# Designing a minibinder against PqqD

The target was the coenzyme PQQ biosynthesis protein PqqD from a Verrucomicrobiota bacterium, and the binder was a miniprotein of 79 residues. Every structure and outcome described here was computed, and none was measured.

Target sequence: MTSEAIPPEARPRLSRRARVQTDKVTGKPVLLYPEGVLLLNPTGHEIVKLCSGDATFEEIVTSLAGRYNLPAPKIAAEVSEYLERLRARNLLDLLPQPSDGGEDRRTA

Starting binder: SEKEFEELRSALINVLEKVTSLKKASSKEQYKYLMFLVKKVKKKFKIKDLKVEPELDKNGKIYKQRFKTNGRPLIITQQ

Modelled complex:
């Protein structure tokens, strides 16, 4: 088996070849890519919206668990499975954890 | 035109969603309904060469549909 667990610190990001769009005619959310269209159910739409590369897998799971008032381990299993399906289609990247050192944003 | 293709794509998205929403339908019933809806799309858009090749999941239900029209392929997948 080549599938591996997603590290909590990985940062999911939609492939640059794909974009989320609400289809203007149907009003339904879809993921567009050059070869076709993936229909997004409500859960998939919420997951994909969080895949900007800015949030870690753990942060995404925590956010969704809080939103749906469900146990984090259950959400993690479902999100992991969904993200792996996107990766298998080359529609998602997992960015590594940035170098440690704590980001400090200064304002002038 | 690209706008006409986008409208056709949206119509075919609706077709796949309607077929896959038939939770209790057999694959044979899904296919019959698919072809019925495809016929309506062909009539509405006046298309002669809309090819349809469904794919089935492990339970025998349609989850993916390959369309081809005027040499332009389109894959629509239900997740």
């Amino acid at each position: 088996m080549t599938s591996e667990a997603i590290p909590p610190e990985a940062r999911p990001r939609l492939s640059r070849r794909a974009r989320v769009q609400t289809d203007k005619v149907t009003g339904k959310p879809v993921l567009l890519y050059p070869e076709g269209v993936l229909l997004l159910n409500p859960t998939g739409h919420e997951i994909v919206k969080l895949c900007s590369g800015d949030a870690t897998f753990e942060e995404i799971v925590t956010s969704l668990a809080g939103r749906y008032n469900l146990p984090a381990p259950k959400i993690a299993a479902e999100v992991s499975e969904y993200l792996e399906r996107l990766r298998a289609r080359n529609l998602l990247d997992l960015l590594p954890q940035p170098s440690d050192g704590g980001e400090d944003r200064r304002t002038a | 035109s690209e706008k006409e293709f986008e409208e056709l794509r949206s119509a075919l998205i609706n077709v796949l969603e309607k077929v896959t929403s038939l939770k209790k339908a057999s694959s044979k019933e899904q296919y019959k309904y698919l072809m019925f809806l495809v016929k309506k799309v062909k009539k509405k858009f006046k298309i002669k060469d809309l090819k349809v090749e469904p794919e089935l999941d492990k339970n025998g239900k349609i989850y993916k549909q390959r369309f081809k029209t005027n040499g332009r392929p389109l894959i629509i997948t239900q997740q």

The site centred on the target's strand running from G36 to L39, together with the neighbouring strand and loop residues from D23 to L32. The binder's third strand paired with the target backbone through I75 and T77, while its first helix presented R9, S10, I13 and E17 to the adjacent surface.

A script chose the substitutions, all of them in the binder. Each candidate was built on the best design so far, called the template, and compared with it.

## Candidate 1: I13L/E17Q/Q78K/Q79P

The model indicated that I13L/E17Q/Q78K/Q79P weakened the interface, and the candidate was discarded. In the template, I13, E17 and Q78 all lay against target L39, E17 formed a salt bridge with target K28, and Q79 touched target L38. The variant could not be placed reliably on the target. Proline lacks a backbone NH and may have suited the strand's end poorly, but no single substitution could be blamed.

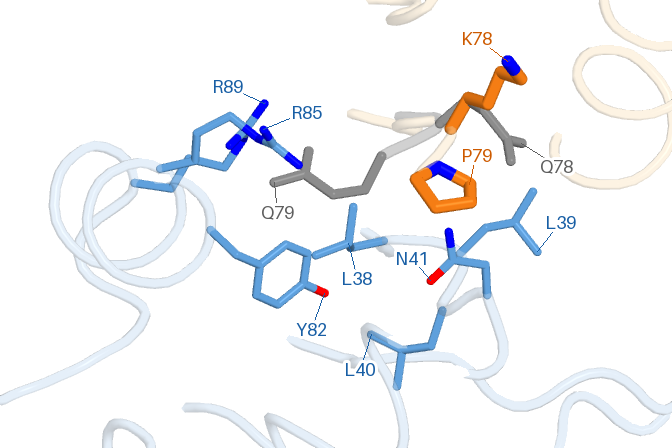
Q79P and Q78K near target L38, L39, N41 and Y82, with old side chains gray, new ones orange and target residues blue. The close-ups each come from a single predicted structure, whose polar contacts are dashed; only those that persist from model to model count as bonds in the text.

## Candidate 2: E7D/R9K/I75R/T77G

Predicted affinity after E7D/R9K/I75R/T77G was lower, so the template stayed. Binder E7 had no stable contact, but R9 had rested on target L32 and V37, and I75 and T77 had supplied the strand pairing. No dependable binding mode emerged. Glycine makes a strand more flexible and offers no side chain to target L38, so T77G was a plausible contributor.

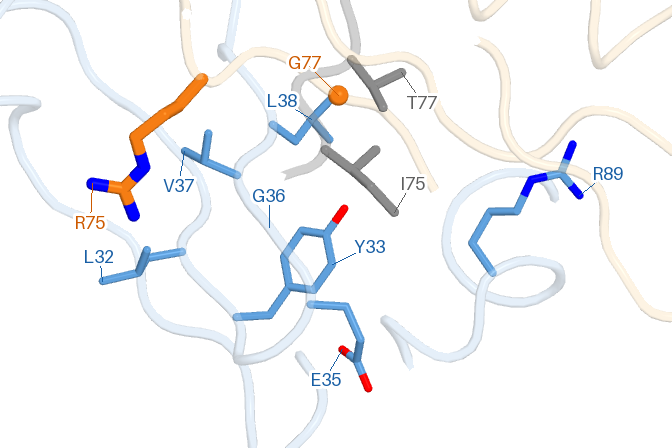
T77G and I75R beside target G36, V37 and L38.

## Candidate 3: K46G

Carrying K46G, the binder was expected to bind about as well as the template, which was retained. This loop position had no lasting contact with the target as either lysine or glycine, consistent with the neutral result.

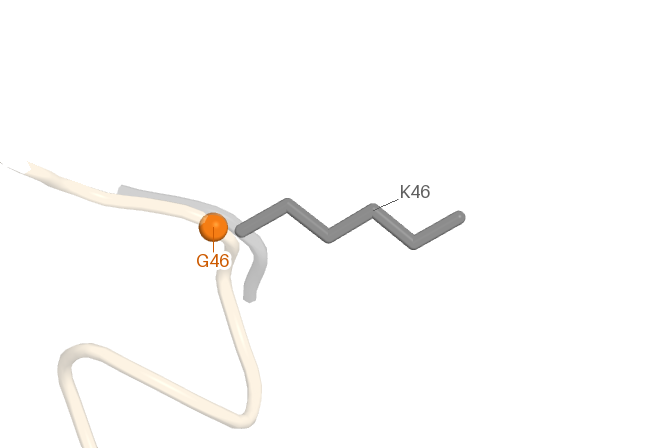
K46G, with no target residue close enough to draw.

## Candidate 4: I13E/V41A/K44E/I76L

With I13E/V41A/K44E/I76L, predicted binding deteriorated, and the candidate was dropped. Binder I13 and I76 had both leaned on target L39, whereas V41 and K44, in the second helix, lay outside the interface. The variant's position was uncertain. A carboxylate at 13 may have been costly beside a hydrophobic leucine and near the acidic target D23.

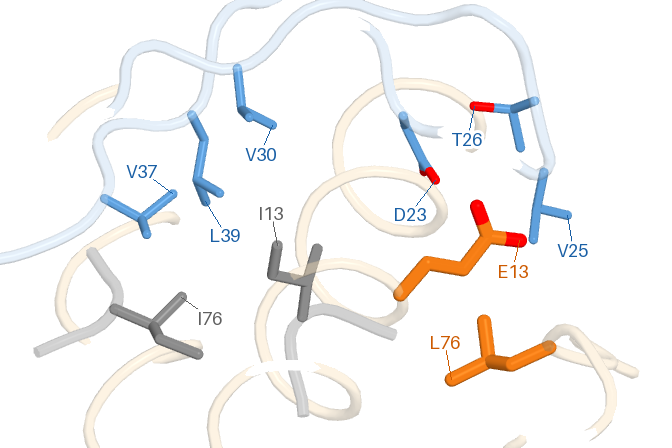
I13E and I76L near target D23, V30, V37 and L39.

## Candidate 5: S10N

Introducing S10N decreased the predicted affinity, and serine was kept. Binder S10 had formed a hydrogen bond with target D23 while fitting against target V25. With asparagine, no convincing complex was obtained. Asparagine can also donate hydrogen bonds, so the loss suggested that the size and reach of the side chain mattered.

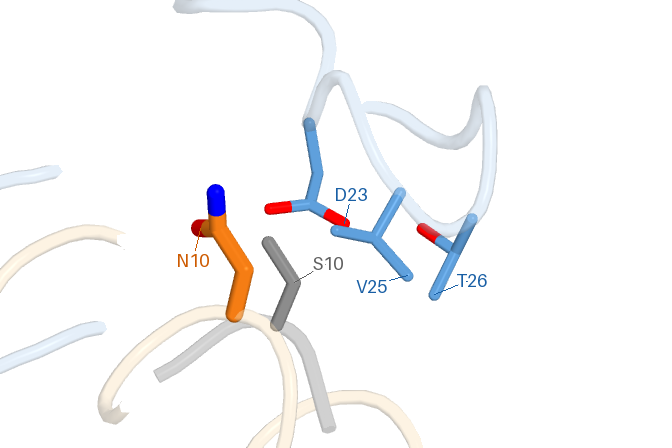
S10N beside target D23, V25 and T26.

## Candidate 6: R9H/I13V/L74S

According to the model, R9H/I13V/L74S weakened the interface, and the template stood. Binder R9 had covered target L32 and V37, I13 had met target L39, and L74 had lain over target G36. The variant found no well-defined placement. Every replacement was smaller, so a combined loss of nonpolar packing was a reasonable explanation.

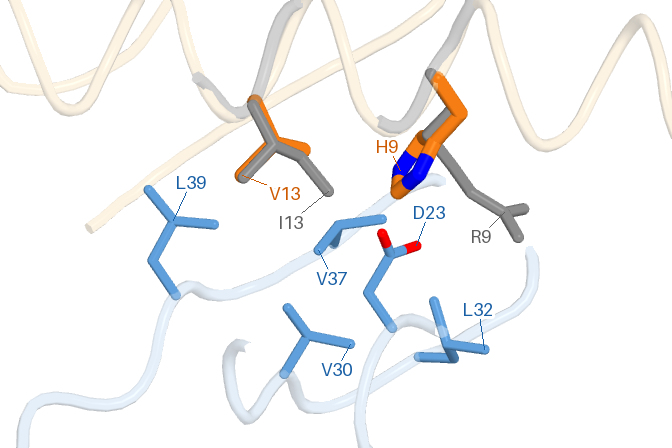
I13V and R9H near target V30, L32, V37 and L39, with the variant laid onto the earlier design's pose.

## Candidate 7: S10K

Computed affinity following S10K was lower, and the substitution was rejected. Lysine might in principle have paired with target D23, but serine's contacts with target D23 and V25 gave way to an unresolved binding mode. Together with S10N, this suggested a snug position that favored a small hydroxyl side chain over larger polar ones.

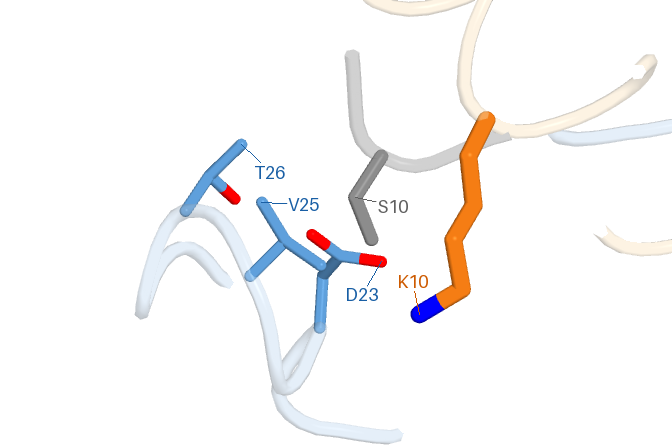
S10K beside target D23, V25 and T26.

## Candidate 8: E7T/I13Y/I76V

Carrying E7T/I13Y/I76V, the binder was predicted to be weaker than the template and was set aside. Binder E7 lay outside the interface, while I13 and I76 had shared target L39. The variant could not be positioned with confidence. A bulky ring at 13 and a shorter side chain at 76 may have disturbed their joint fit.

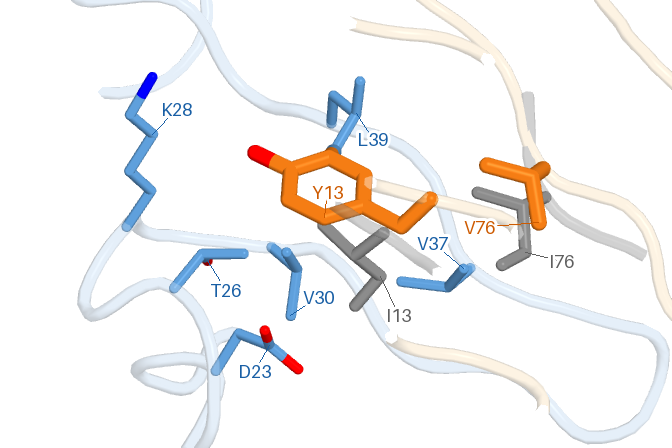
I13Y and I76V near target D23, V30, V37 and L39.

## Candidate 9: N14Q

With N14Q, predicted binding remained about the same, and the template was unchanged. Binder N14, in the first helix, had only grazed target T26, whereas the longer glutamine settled against it. Closer contact alone brought no evident benefit.

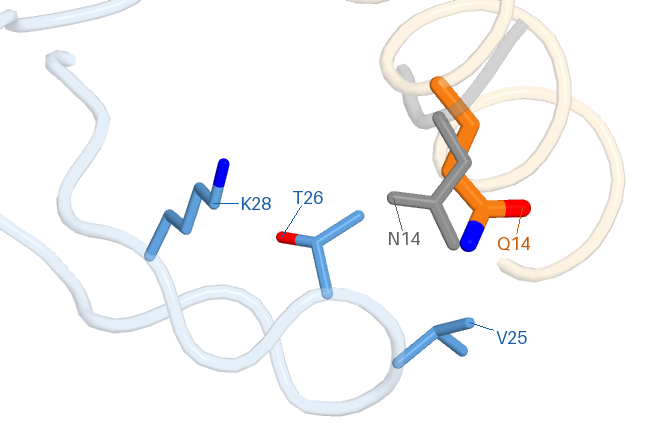
N14Q near target V25, T26 and K28.

## Candidate 10: E17V/K46G/I75T/Q78K

Introducing E17V/K46G/I75T/Q78K greatly increased the predicted affinity, and this candidate became the template. Binder V17 gave up the salt bridge to target K28 and instead nestled against target T26, K28 and L39. Nearby, binder I13 exchanged its contact with target L39 for one with D23, and binder N14 engaged target V25 and T26. On the strand, T75 kept the backbone bond to target V37 and extended the pairing to target E35. Binder K78 still touched target L39, and G46 remained outside the interface.

Exposed salt bridges often contribute little because water competes for both charges, and valine can pack against the hydrocarbon portion of a lysine. Closer helix packing and longer strand pairing could therefore explain the gain. K46G had been neutral alone, but the other substitutions were not separated.

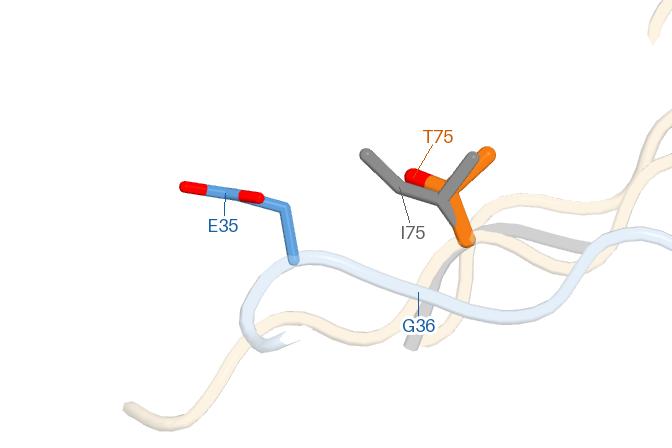
I75T beside target E35 and G36.

## Candidate 11: E7K/E53K/D57N

The model indicated that E7K/E53K/D57N strengthened the interface, and all three substitutions were carried forward. The positions lay in the binder's first helix, first strand and a loop, respectively, and none held a stable target contact before or after. The binder became more positively charged, which may have affected its fold or long-range electrostatics, but the contacts did not explain the gain.

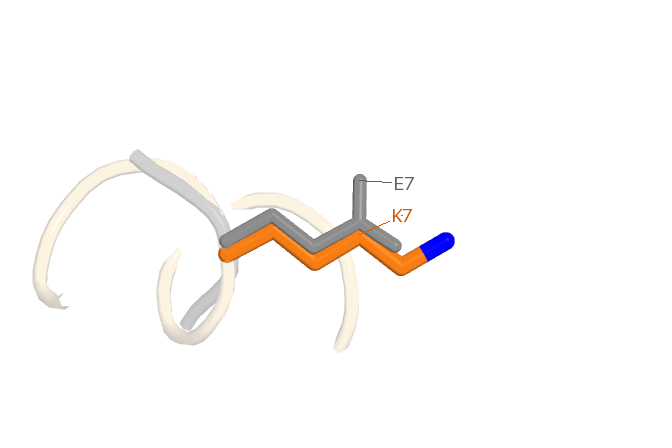
E7K, with no target residue close enough to draw.

## Candidate 12: P73M/T75P/K78F

Predicted affinity after P73M/T75P/K78F was much lower, so the template stayed. Binder P73 had only brushed target E35, T75 had paired with target E35 and V37, and K78 had rested on target L39. No reliable complex remained. Proline cannot donate a backbone hydrogen bond, making T75P a likely, though unisolated, cause.

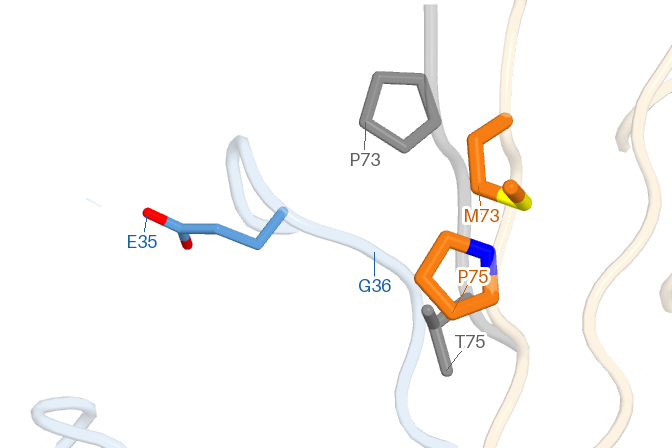
T75P and P73M beside target E35 and G36.

## Candidate 13: S10Y/L74K/T75H/T77F

Carrying S10Y/L74K/T75H/T77F, the binder was expected to be far weaker and was discarded. The substitutions replaced the hydroxyl that bonded to target D23, the leucine over target G36 and both pairing threonines, and the binding mode became uncertain. Tyrosine probably crowded position 10, while the loss of β-branched side chains, which favor extended backbones, may have loosened the strand.

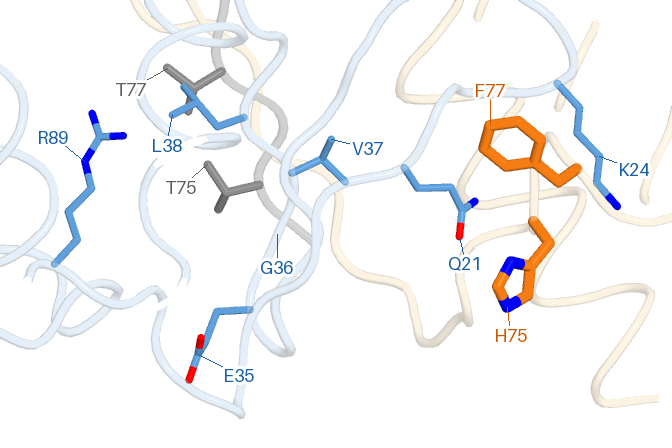
T77F and T75H near target E35, G36, V37 and L38, with the variant laid onto the earlier design's pose.

## Candidate 14: T20S

With T20S, predicted binding was essentially unchanged, and threonine was retained. Neither side chain at this first-helix position held a contact with the target, so removing a methyl group apparently mattered little.

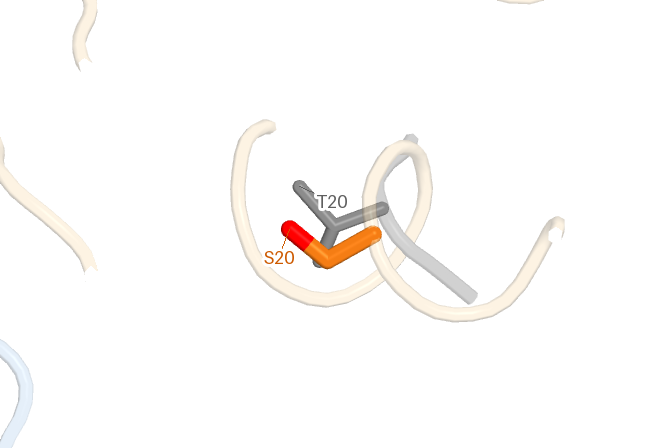
T20S, with no target residue close enough to draw.

## Candidate 15: S10I/N14Q/P73K/T75M

Introducing S10I/N14Q/P73K/T75M sharply decreased the predicted affinity, and the candidate was dropped. Binder S10 and N14 had engaged the target's D23 to T26 segment, while P73 lay near target E35 and T75 paired with target E35 and V37. The variant had no trustworthy placement. N14Q had been tolerated on an earlier template, whereas the larger, nonpolar isoleucine at 10 fitted the pattern of losses there. The strand substitutions may also have contributed.

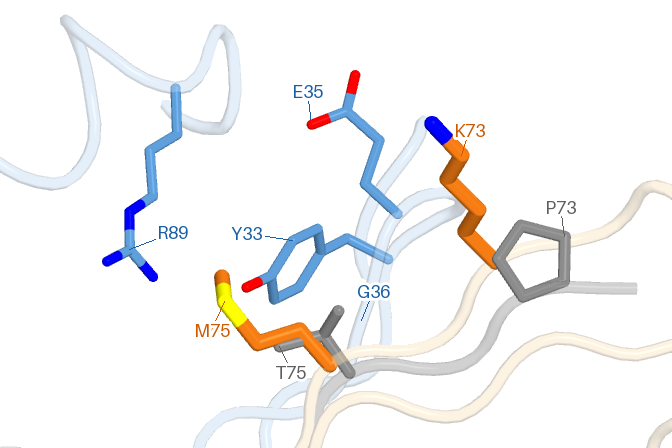
T75M and P73K near target Y33, E35 and G36.

## Candidate 16: R9H/I13T/V17T/K78I

According to the model, R9H/I13T/V17T/K78I greatly weakened the interface, and the template stood. Binder R9 had lain on target L32 and V37, I13 on target D23 and V37, V17 on target T26, K28 and L39, and K78 on target L39. No clear binding mode was recovered. Threonines at 13 and 17 put hydroxyls into a largely nonpolar patch, possibly at a cost in desolvation.

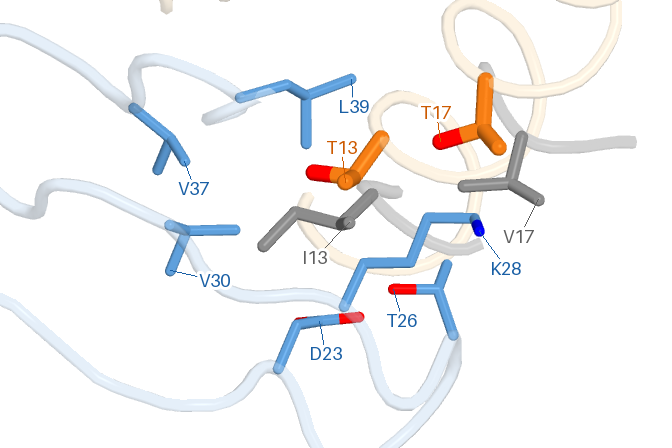
I13T and V17T near target D23, T26, K28, V37 and L39.

## Candidate 17: T69I

Computed affinity following T69I was higher, and the substitution entered the template. This position in the binder's second strand had no persistent target contact with either residue. Isoleucine may have stabilized the binder's own fold, but the interface contacts offered no explanation.

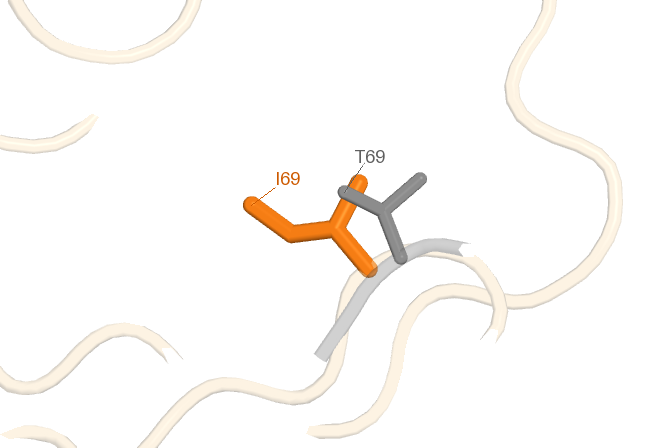
T69I, with no target residue close enough to draw.

## Candidate 18: N14D/L74K/I76T

Carrying N14D/L74K/I76T, the binder was predicted to be much weaker, and the candidate was rejected. In the template, N14 had contacted target V25 and T26, L74 target G36, and I76 target V37. The variant could not be located reliably on the target. Each replacement added charge or polarity at a packing position, which may have made burial less favorable.

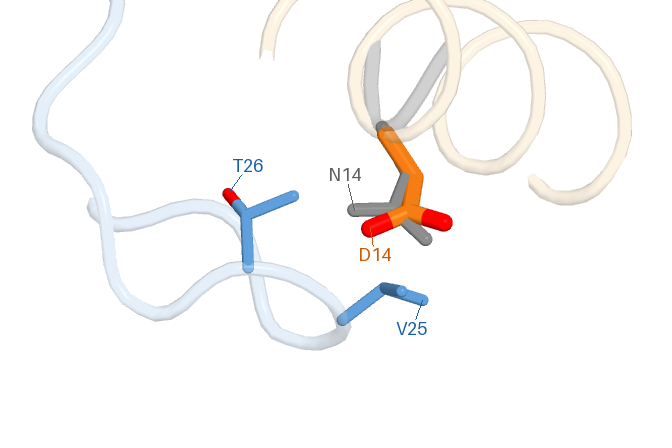
N14D beside target V25 and T26, with the variant laid onto the earlier design's pose.

## The final design

The best design was candidate 17, which carried E7K/E17V/K46G/E53K/D57N/T69I/I75T/Q78K. It was predicted to bind far better than the starting binder, with a confidently modelled interface.

Final binder: SEKEFEKLRSALINVLVKVTSLKKASSKEQYKYLMFLVKKVKKKFGIKDLKVKPELNKNGKIYKQRFKINGRPLTITKQ

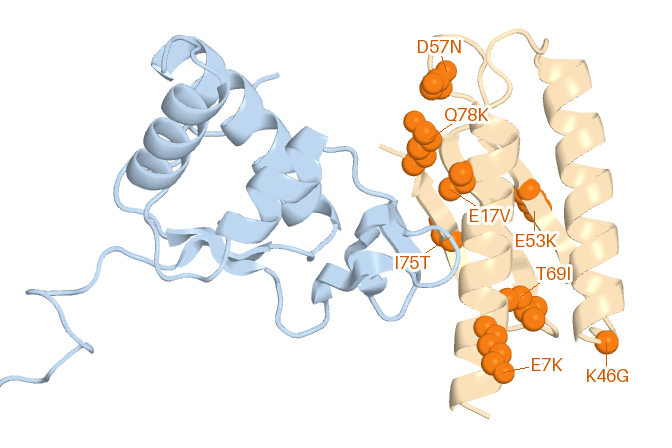
The final complex, with the target pale blue, the binder pale orange and side chains that differ from the start as orange spheres.

## What the target wants from a binder

The predictions favored a binder strand paired with the target backbone at E35, V37 and L39. In the final design, β-branched threonines at 75 and 77 supplied this pairing, with hydrophobic L74 and I76 lying on target G36 and V37, and K78 on target L39. The binder's terminal Q79 packed against target L38 and L40 and formed hydrogen bonds with target Y82 and the backbone of target L39 and N41.

On the helix, the clearest preference was for a small serine at 10, bonded to target D23. Compact hydrophobic residues suited 13 and 17, with I13 against target D23, V30 and V37, and V17 against target K28 and L39. A neutral amide at 14 met target V25 and T26. The long side chain of binder R9 covered target L32 and V37, despite the like charge of nearby target R19. Outside the interface, the predictions also favored T69I and the combination E7K/E53K/D57N.

The predictions argued against larger residues at 10, proline or glycine in the pairing strand, and polar or charged replacements at 13, 74 and 76. Only the first of these cautions rested on single substitutions; the others were inferred from combinations.